# Fitting an antibody to an acidic surface of RecX

A surface crowded with carboxylates poses a chemical problem: a binder that covers them displaces their water and must offer something in return. This site on the regulatory protein RecX from Enterobacterales spreads many acidic residues over helices and a short loop, alongside aromatic, aliphatic and basic side chains.

Target sequence: MTYQELYQYAIFMLSRRDYGAVELQRRLARRIRESDREKETTTEEEHLANVMTQLLESQYLDDNRTVHSFFRSYLNKSYGPLRIRQELRAKGFPSEIIDNVLEETEVDWAELCKEVKEKKFGTQKPKDYKEKAKQIRYLQYRGFTSEYMSALF

Starting antibody Fv: VH: QVQLVQSGAEVKKPGASVKVSCKASGYTSDEYFIHWVRQAPGQGLEWMGRISMYLGRAKYAPRLQDRVTMTRDTSTSTVYMELSSLRSEDTAVYYCARKNTPEGLNQPQGFYWGQGTTVTVSS VL: DVVMTQSPLSLPVTLGQPASISCKSSQSLLSRGGTNRLNWFQQRPGQSPRRLIYKASNRDSGVPDRFSGSGSGTDFTLKISRVEAEDVGVYYCMQDRSLIYTFGQGTRLEIK

Predicted structure:
Amino acid sequence: MTYQELYQYAIFMLSRRDYGAVELQRRLARRIRESDREKETTTEEEHLANVMTQLLESQYLDDNRTVHSFFRSYLNKSYGPLRIRQELRAKGFPSEIIDNVLEETEVDWAELCKEVKEKKFGTQKPKDYKEKAKQIRYLQYRGFTSEYMSALF
Amino acid sequence: QVQLVQSGAEVKKPGASVKVSCKASGYTSDEYFIHWVRQAPGQGLEWMGRISMYLGRAKYAPRLQDRVTMTRDTSTSTVYMELSSLRSEDTAVYYCARKNTPEGLNQPQGFYWGQGTTVTVSS
Amino acid sequence: DVVMTQSPLSLPVTLGQPASISCKSSQSLLSRGGTNRLNWFQQRPGQSPRRLIYKASNRDSGVPDRFSGSGSGTDFTLKISRVEAEDVGVYYCMQDRSLIYTFGQGTRLEIK
Repeated sequence: MTYQELYQYAIFMLSRRDYGAVELQRRLARRIRESDREKETTTEEEHLANVMTQLLESQYLDDNRTVHSFFRSYLNKSYGPLRIRQELRAKGFPSEIIDNVLEETEVDWAELCKEVKEKKFGTQKPKDYKEKAKQIRYLQYRGFTSEYMSALF
Repeated sequence: QVQLVQSGAEVKKPGASVKVSCKASGYTSDEYFIHWVRQAPGQGLEWMGRISMYLGRAKYAPRLQDRVTMTRDTSTSTVYMELSSLRSEDTAVYYCARKNTPEGLNQPQGFYWGQGTTVTVSS
Repeated sequence: DVVMTQSPLSLPVTLGQPASISCKSSQSLLSRGGTNRLNWFQQRPGQSPRRLIYKASNRDSGVPDRFSGSGSGTDFTLKISRVEAEDVGVYYCMQDRSLIYTFGQGTRLEIK
């Protein structure tokens, strides 16, 4: 793929949704492999690096900005902080950026945890130890820690 | 750049309610929370509460929770603070504020404040 | 609620001399992430407040380097290395360790 072809593909991808820099770079690299039948990879690696540089300089890509869109999306799924960290890490956001978002947020994780528990299991406390353990495992899977569960059990 | 523009001054009688608006404009990054802080004449700053733009959830200072209600309108990027059962001690300048997190390359850290709304409660 | 106590409440200072303001919290402001959730605000006469310091020691953008913050846990200090005429105003500490924010009483800085 030429520089222009790769750049146009990147702009098309960005027109559909936000991407972190690492996520988009992975998608462009995959596009190169899928289009390459026996092409020289050194030139395409240079084109990819140049496309990424241009997108960062033009501010089409900015992880500090984009991380907030993903954070909001995961909050809308009612994920707890550990699950959100996991999802942002899987998208390739740097740990420093993820740590800052999670440290600076003013989300009431205990209140969100309560709502998630009540929606799934109802407002009453679990009837026995086995049911309590089931509910705790579900909330941990959603990304909540025991500190947010203390008033529920 | 981000600006918080508040509604104009109000004069109210004891027992009435007041609703102050705060509109975010300028820089279009995601806003997570708008805070309300008031300052009685000659007094310090008192945090009243905050509301999340996306979840629409408010948390209030315990002293005020029975009288304060915060709401938001995401389509206009506007939040509202309503204080009911007004007393003379509620005479104050009311500020909205937003904590700025860094966004983009070279984005500054900061705390943005509205211009303030004077509410006077007198008979 | 976390109680924030400032001292002194009134601070007359000669131009060009250092100033120091203490803020003490009733509970530790150290977060699980290892940061101290303490902020300093300046309010000049007739103006909205502005933040000077966040996380105990980090200056906000545009804040002169003569302002510095220090401390950890429950004891914090704002220092001005050389007071200028434009520094007149009231200074507040504020904690954001809790979801219920609280301010100190304020320290009024005046030029002698």

All structures and outcomes here are predictions of a structural model, plausible but untested by experiment. Numbering is sequential along each chain. Binder residues are marked VH or VL, and unmarked residues belong to RecX. Each mutant is made from, and compared with, the baseline, meaning the best design so far.

## The loop from Glu106 to Asp108

The first mutant combines VH phenylalanine 33 to glutamate, VH arginine 50 to tyrosine and VL serine 31 to glycine. In the starting design, VH Phe33 rests against Glu106 and Val107, VH Arg50 hydrogen-bonds to the Glu106 backbone, and VL Ser31 grazes Glu103. Predicted affinity decreases sharply. The model cannot place this mutant reliably. Adding negative charge and removing positive charge beside an acidic loop is a likely cause, though no single replacement can be blamed.

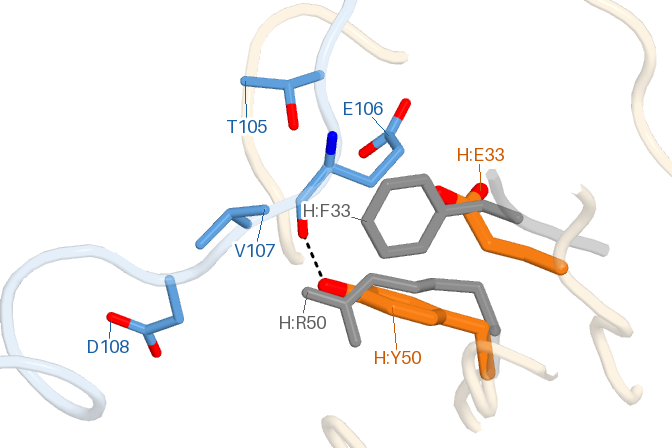
VH arginine 50 to tyrosine and VH phenylalanine 33 to glutamate beside Thr105 to Asp108, with old side chains gray, new ones orange and target residues blue. Here and below, any dashes link polar atoms that lie close in one sampled model; the text goes by what most predictions agree on, which may be fewer bonds.

The replacement of VH lysine 59 to phenylalanine alters a CDR-H2 residue that lies against Asp108 and forms a salt bridge with it. The modelled interface deteriorates severely, and no dependable binding geometry emerges. A phenyl ring offers bulk but cannot pair with a carboxylate, which suggests that the charge matters here.

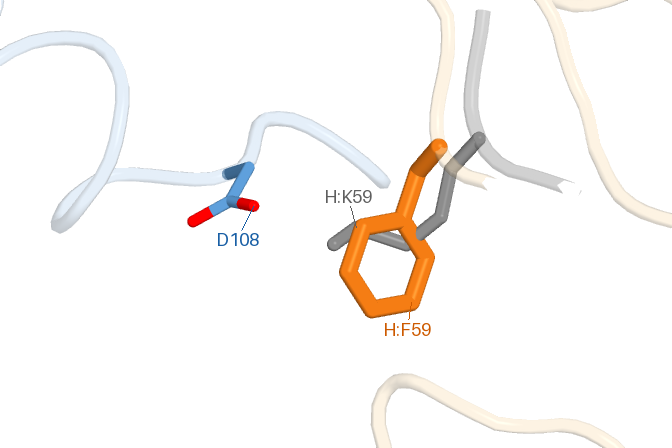
VH lysine 59 to phenylalanine next to Asp108.

## The helices bearing Glu103 and His68

In CDR-L1, VL arginine 37 to asparagine exchanges a side chain that forms salt bridges with Glu103 and Glu104. A large decrease in predicted affinity follows, leaving the binder's position uncertain. Short, neutral asparagine probably cannot reach and compensate these neighboring acids as arginine does.

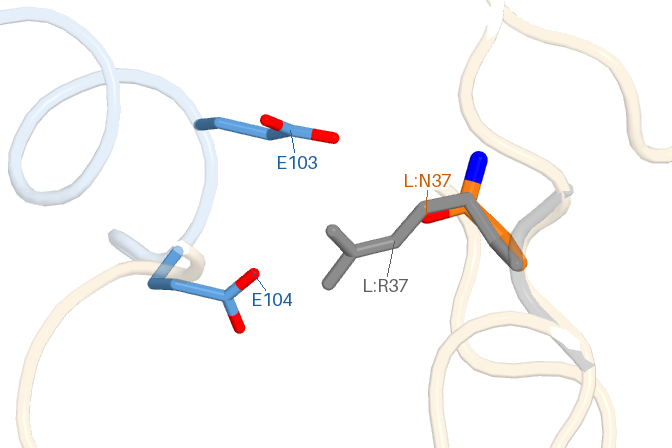
VL arginine 37 to asparagine near Glu103 and Glu104, with the mutant overlaid on the earlier pose.

In CDR-H3, VH glutamate 103 to leucine changes a residue that leans on His68. Predicted affinity increases, and this mutant becomes the baseline. The binder shifts, with VH Leu103 contacting His68, Phe71, Val101 and Thr105 while its backbone hydrogen-bonds to Asn100. Among other adjustments, Glu106 gains a salt bridge to VH Lys99 and loses its hydrogen bond to VH His35. Leucine likely suits this partly nonpolar patch, and shedding a negative charge may also help.

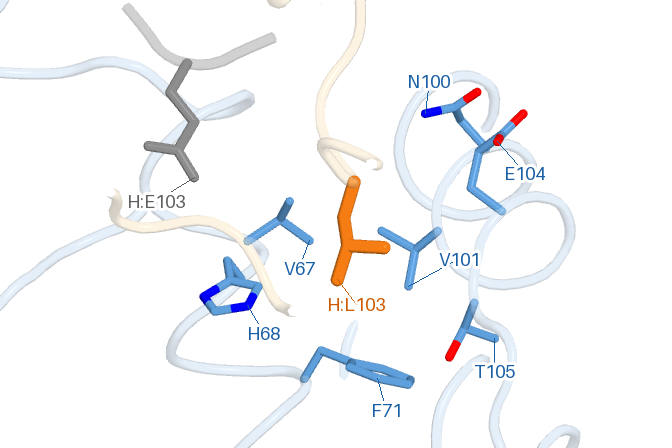
VH glutamate 103 to leucine among His68, Phe71, Asn100, Val101 and Thr105, with the old binder overlaid on the new pose.

## Around Glu104 and Glu106

VH lysine 99 to serine is paired with VL serine 31 to aspartate. In the baseline, the lysine forms the salt bridge to Glu106 and the serine hydrogen-bonds to Glu103. The modelled interface deteriorates greatly, with no trustworthy arrangement of the complex. Both replacements make the binder more negative opposite target acids, so either could be responsible.

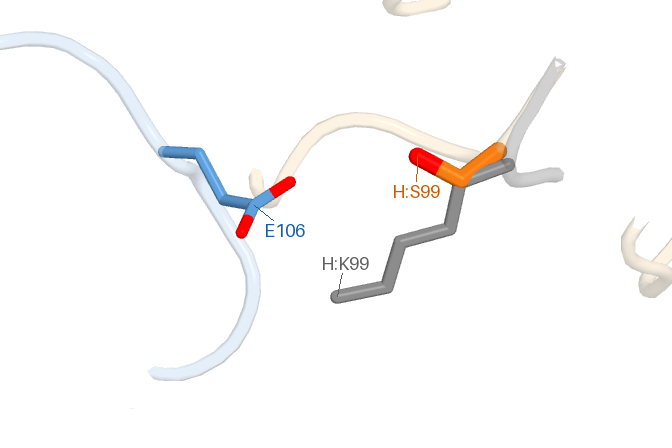
VH lysine 99 to serine beside Glu106, with the mutant overlaid on the earlier pose.

Another mutant carries VH lysine 99 to histidine, VH threonine 101 to lysine and VH leucine 105 to histidine. Beforehand, VH Lys99 pairs with Glu106 and VH Thr101 touches Glu104. VH Leu105 lies against Glu96, Ile97 and Asn100, and its backbone hydrogen-bonds to Asn64. Predicted affinity decreases. VH Lys101 takes over the Glu106 salt bridge and hydrogen-bonds to the Glu104 backbone, but VH His99 only brushes Glu106 and VH His105 finds no lasting partner. The relocated charge may be too little to offset the lost leucine packing.

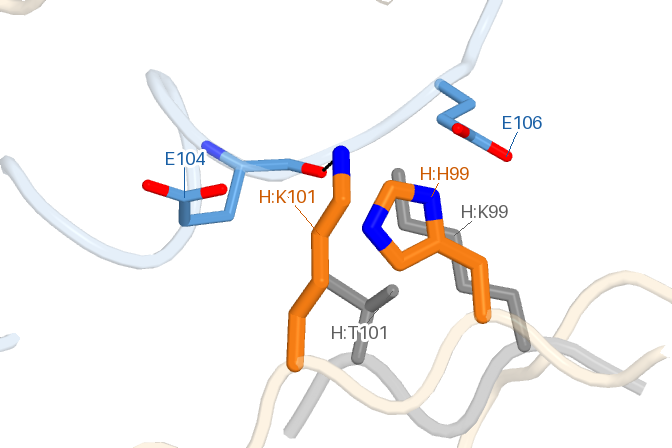
VH threonine 101 to lysine and VH lysine 99 to histidine near Glu104 and Glu106.

## The helical face around Phe71 and Arg72

In CDR-H2, VH tyrosine 54 to phenylalanine accompanies VH arginine 57 to lysine. The tyrosine contacts His68 and Arg72, hydrogen-bonding to the latter, while the arginine rests on Glu115 in a salt bridge. The modelled interface improves, and both replacements enter the baseline. VH Phe54 sits against Phe71, Arg72 and Thr105, with its backbone hydrogen-bonded to Arg72, and VH Lys57 keeps the salt bridge. Losing the hydroxyl may let the ring settle into a less polar spot, but neither replacement is tested alone.

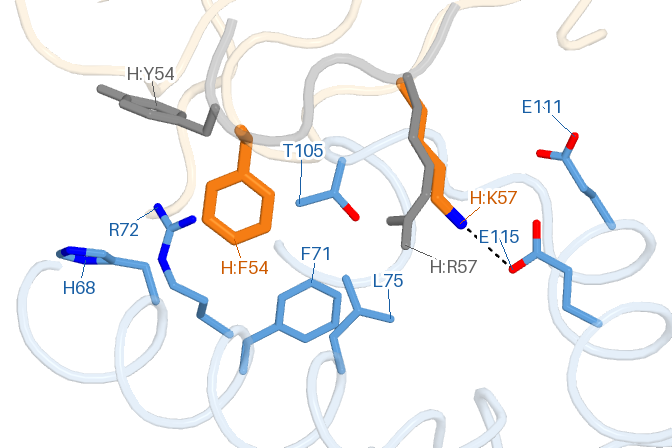
VH tyrosine 54 to phenylalanine and VH arginine 57 to lysine near Phe71, Arg72, Thr105 and Glu115, with the old binder overlaid on the new pose.

VH glutamate 31 to leucine affects a CDR-H1 residue in only faint contact with His68. Predicted affinity decreases steeply. The leucine reaches Phe71, Arg72, Leu75 and Thr105, but the binder moves, VH Phe54 loses Phe71 and its hydrogen bond to Arg72, and VH Arg50 releases the Glu106 backbone. The leucine appears to compete for a patch that is already occupied.

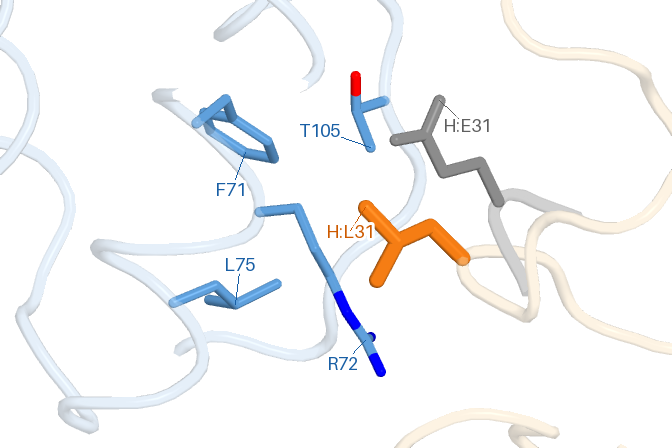
VH glutamate 31 to leucine near Phe71, Arg72, Leu75 and Thr105, with the old binder overlaid on the new pose.

## Along the stretch from Asp99 to Asp108

VL glycine 33 to tyrosine adds a ring where the glycine scarcely meets Glu103. The modelled interface deteriorates. Although the tyrosine covers Asp99, Leu102 and Glu103, the binder shifts, and VH Phe54 loses Phe71, Thr105 and its hydrogen bond to Arg72. In this setting, the local gain seems to be outweighed by the cost elsewhere.

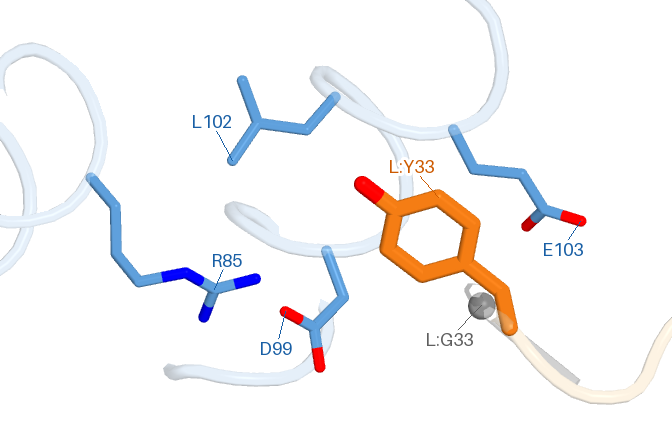
VL glycine 33 to tyrosine near Arg85, Asp99, Leu102 and Glu103.

VH leucine 103 to glutamate restores the starting residue at a position that now contacts His68 and Thr105 and hydrogen-bonds through its backbone to Asn100. Predicted affinity decreases. The glutamate merely skims Asn64, and in the altered pose VH Phe54 leaves Phe71 and Thr105. A carboxylate probably fits this environment less well than a hydrocarbon.

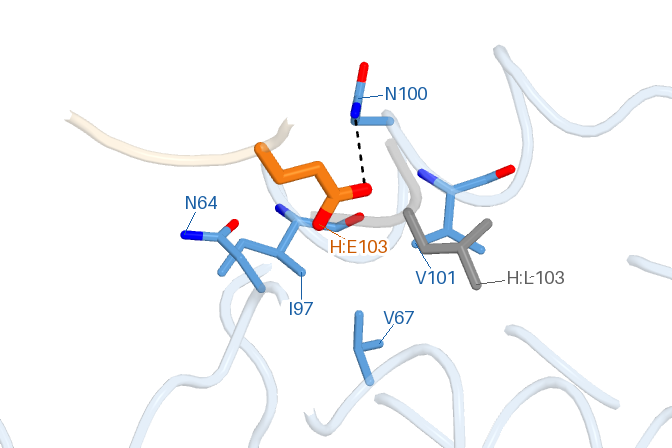
VH leucine 103 to glutamate near Asn64, Ile97, Asn100 and Val101, with the old binder overlaid on the new pose.

VH threonine 101 to isoleucine is then combined with VH leucine 103 to glutamate. The threonine lightly touches Glu104 and Thr105, and the leucine engages His68, Thr105 and Asn100. Relative to the baseline, the modelled interface deteriorates. Neither new residue holds a consistent contact, and the binder again shifts. Since the glutamate is unfavorable alone, this result says little about isoleucine.

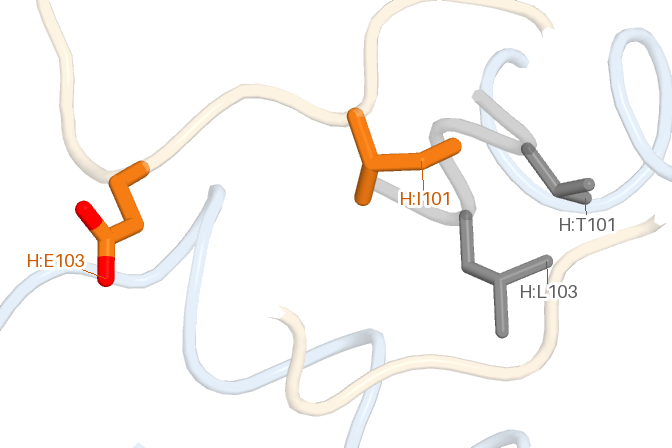
VH leucine 103 to glutamate and VH threonine 101 to isoleucine, with the old binder overlaid on the new pose.

In CDR-L3, VL aspartate 96 to glutamate comes with VL leucine 99 to glycine. The aspartate lies near the like-charged Glu106, and the leucine presses against Glu106 and Asp108. Predicted affinity decreases greatly, and the model settles on no reliable complex. The longer acid may increase repulsion, while glycine removes packing and may loosen the loop.

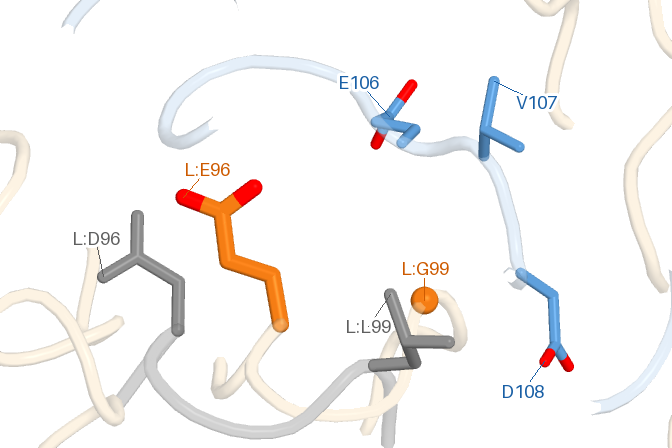
VL leucine 99 to glycine and VL aspartate 96 to glutamate beside Glu106, Val107 and Asp108.

The next mutant joins VH serine 52 to methionine, VH lysine 57 to arginine and VL glycine 33 to tyrosine. The serine has no stable target contact, the lysine pairs with Glu115, and the glycine grazes Glu103. The result is a decrease in predicted affinity. VH Met52 reaches Leu75, VH Arg57 retains the salt bridge, and VL Tyr33 meets Glu103. However, VH Phe54 slips off Phe71 and Thr105 as the binder moves, which may outweigh the additions.

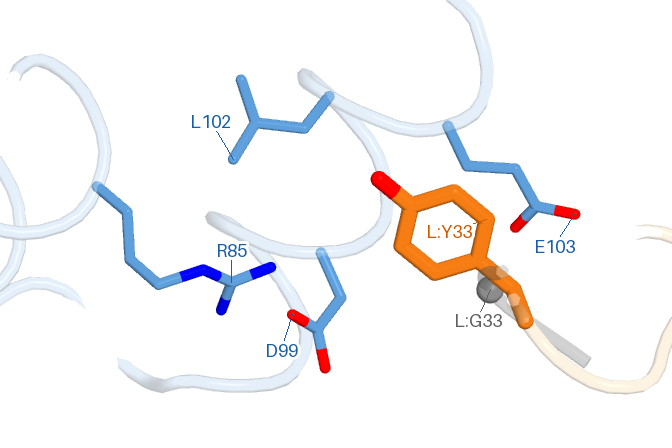
VL glycine 33 to tyrosine with Arg85, Asp99, Leu102 and Glu103.

A further mutant joins VH threonine 101 to isoleucine, VL glycine 33 to tyrosine and VL threonine 35 to asparagine. VH Thr101 brushes Glu104 and Thr105, while Glu103 is grazed by VL Gly33 and hydrogen-bonded by VL Thr35. Predicted affinity increases, and all three replacements are kept. VH Ile101 fits against His68, Glu104 and Thr105, VL Tyr33 covers Asp99, Leu102 and Glu103, and VL Asn35 both hydrogen-bonds to and rests on Glu103. Backbone hydrogen bonds from VH Leu103 and VH Leu105 are lost, but VH Phe54 keeps its packing. The companion replacements may let the tyrosine fit without displacing the binder, although their individual contributions are unresolved.

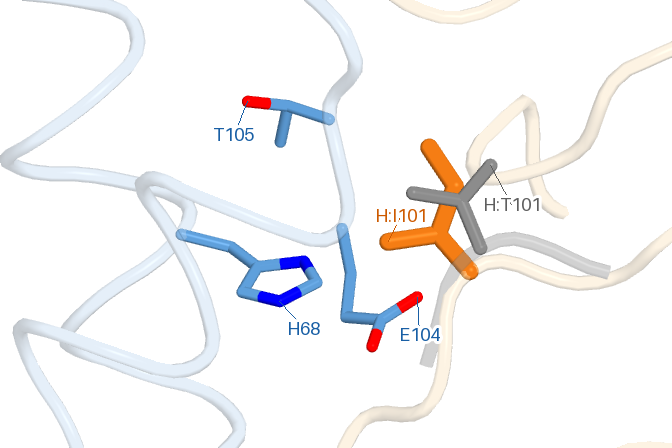
VH threonine 101 to isoleucine beside His68, Glu104 and Thr105.

## The interface as a whole

This last baseline is the best design of the series, with predicted affinity far above that of the start. It differs by VH Phe54, VH Lys57, VH Ile101, VH Leu103, VL Tyr33 and VL Asn35.

Final sequence: VH: QVQLVQSGAEVKKPGASVKVSCKASGYTSDEYFIHWVRQAPGQGLEWMGRISMFLGKAKYAPRLQDRVTMTRDTSTSTVYMELSSLRSEDTAVYYCARKNIPLGLNQPQGFYWGQGTTVTVSS VL: DVVMTQSPLSLPVTLGQPASISCKSSQSLLSRYGNNRLNWFQQRPGQSPRRLIYKASNRDSGVPDRFSGSGSGTDFTLKISRVEAEDVGVYYCMQDRSLIYTFGQGTRLEIK

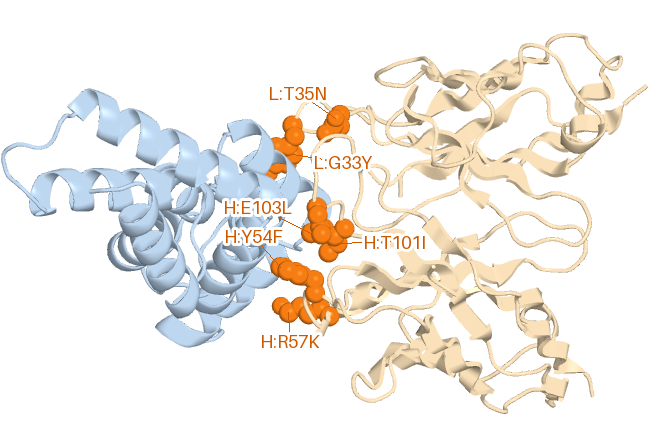
The final complex, with RecX pale blue, the binder pale orange and side chains that differ from the start as orange spheres.

The predictions favor positive side chains facing the target's acids, most clearly VL Arg37 at Glu103 and Glu104, and VH Lys59 at Asp108. Evidence from combined replacements also supports keeping VH Arg50 and VH Lys99 at Glu106, with VH Phe33 and VL Leu99 packed against that loop. Either lysine or arginine at VH 57 can pair with Glu115.

Toward His68, Phe71 and Thr105, they favor nonpolar residues: phenylalanine at VH 54, leucine rather than glutamate at VH 103, and isoleucine at VH 101 when accompanied by VL Tyr33 and VL Asn35. They disfavor added negative charge near the acids, loss of the leucine packing at VH 105 or VL 99, and extra bulk, such as leucine at VH 31, whose new contacts come at the price of moving VH Phe54 away from Phe71.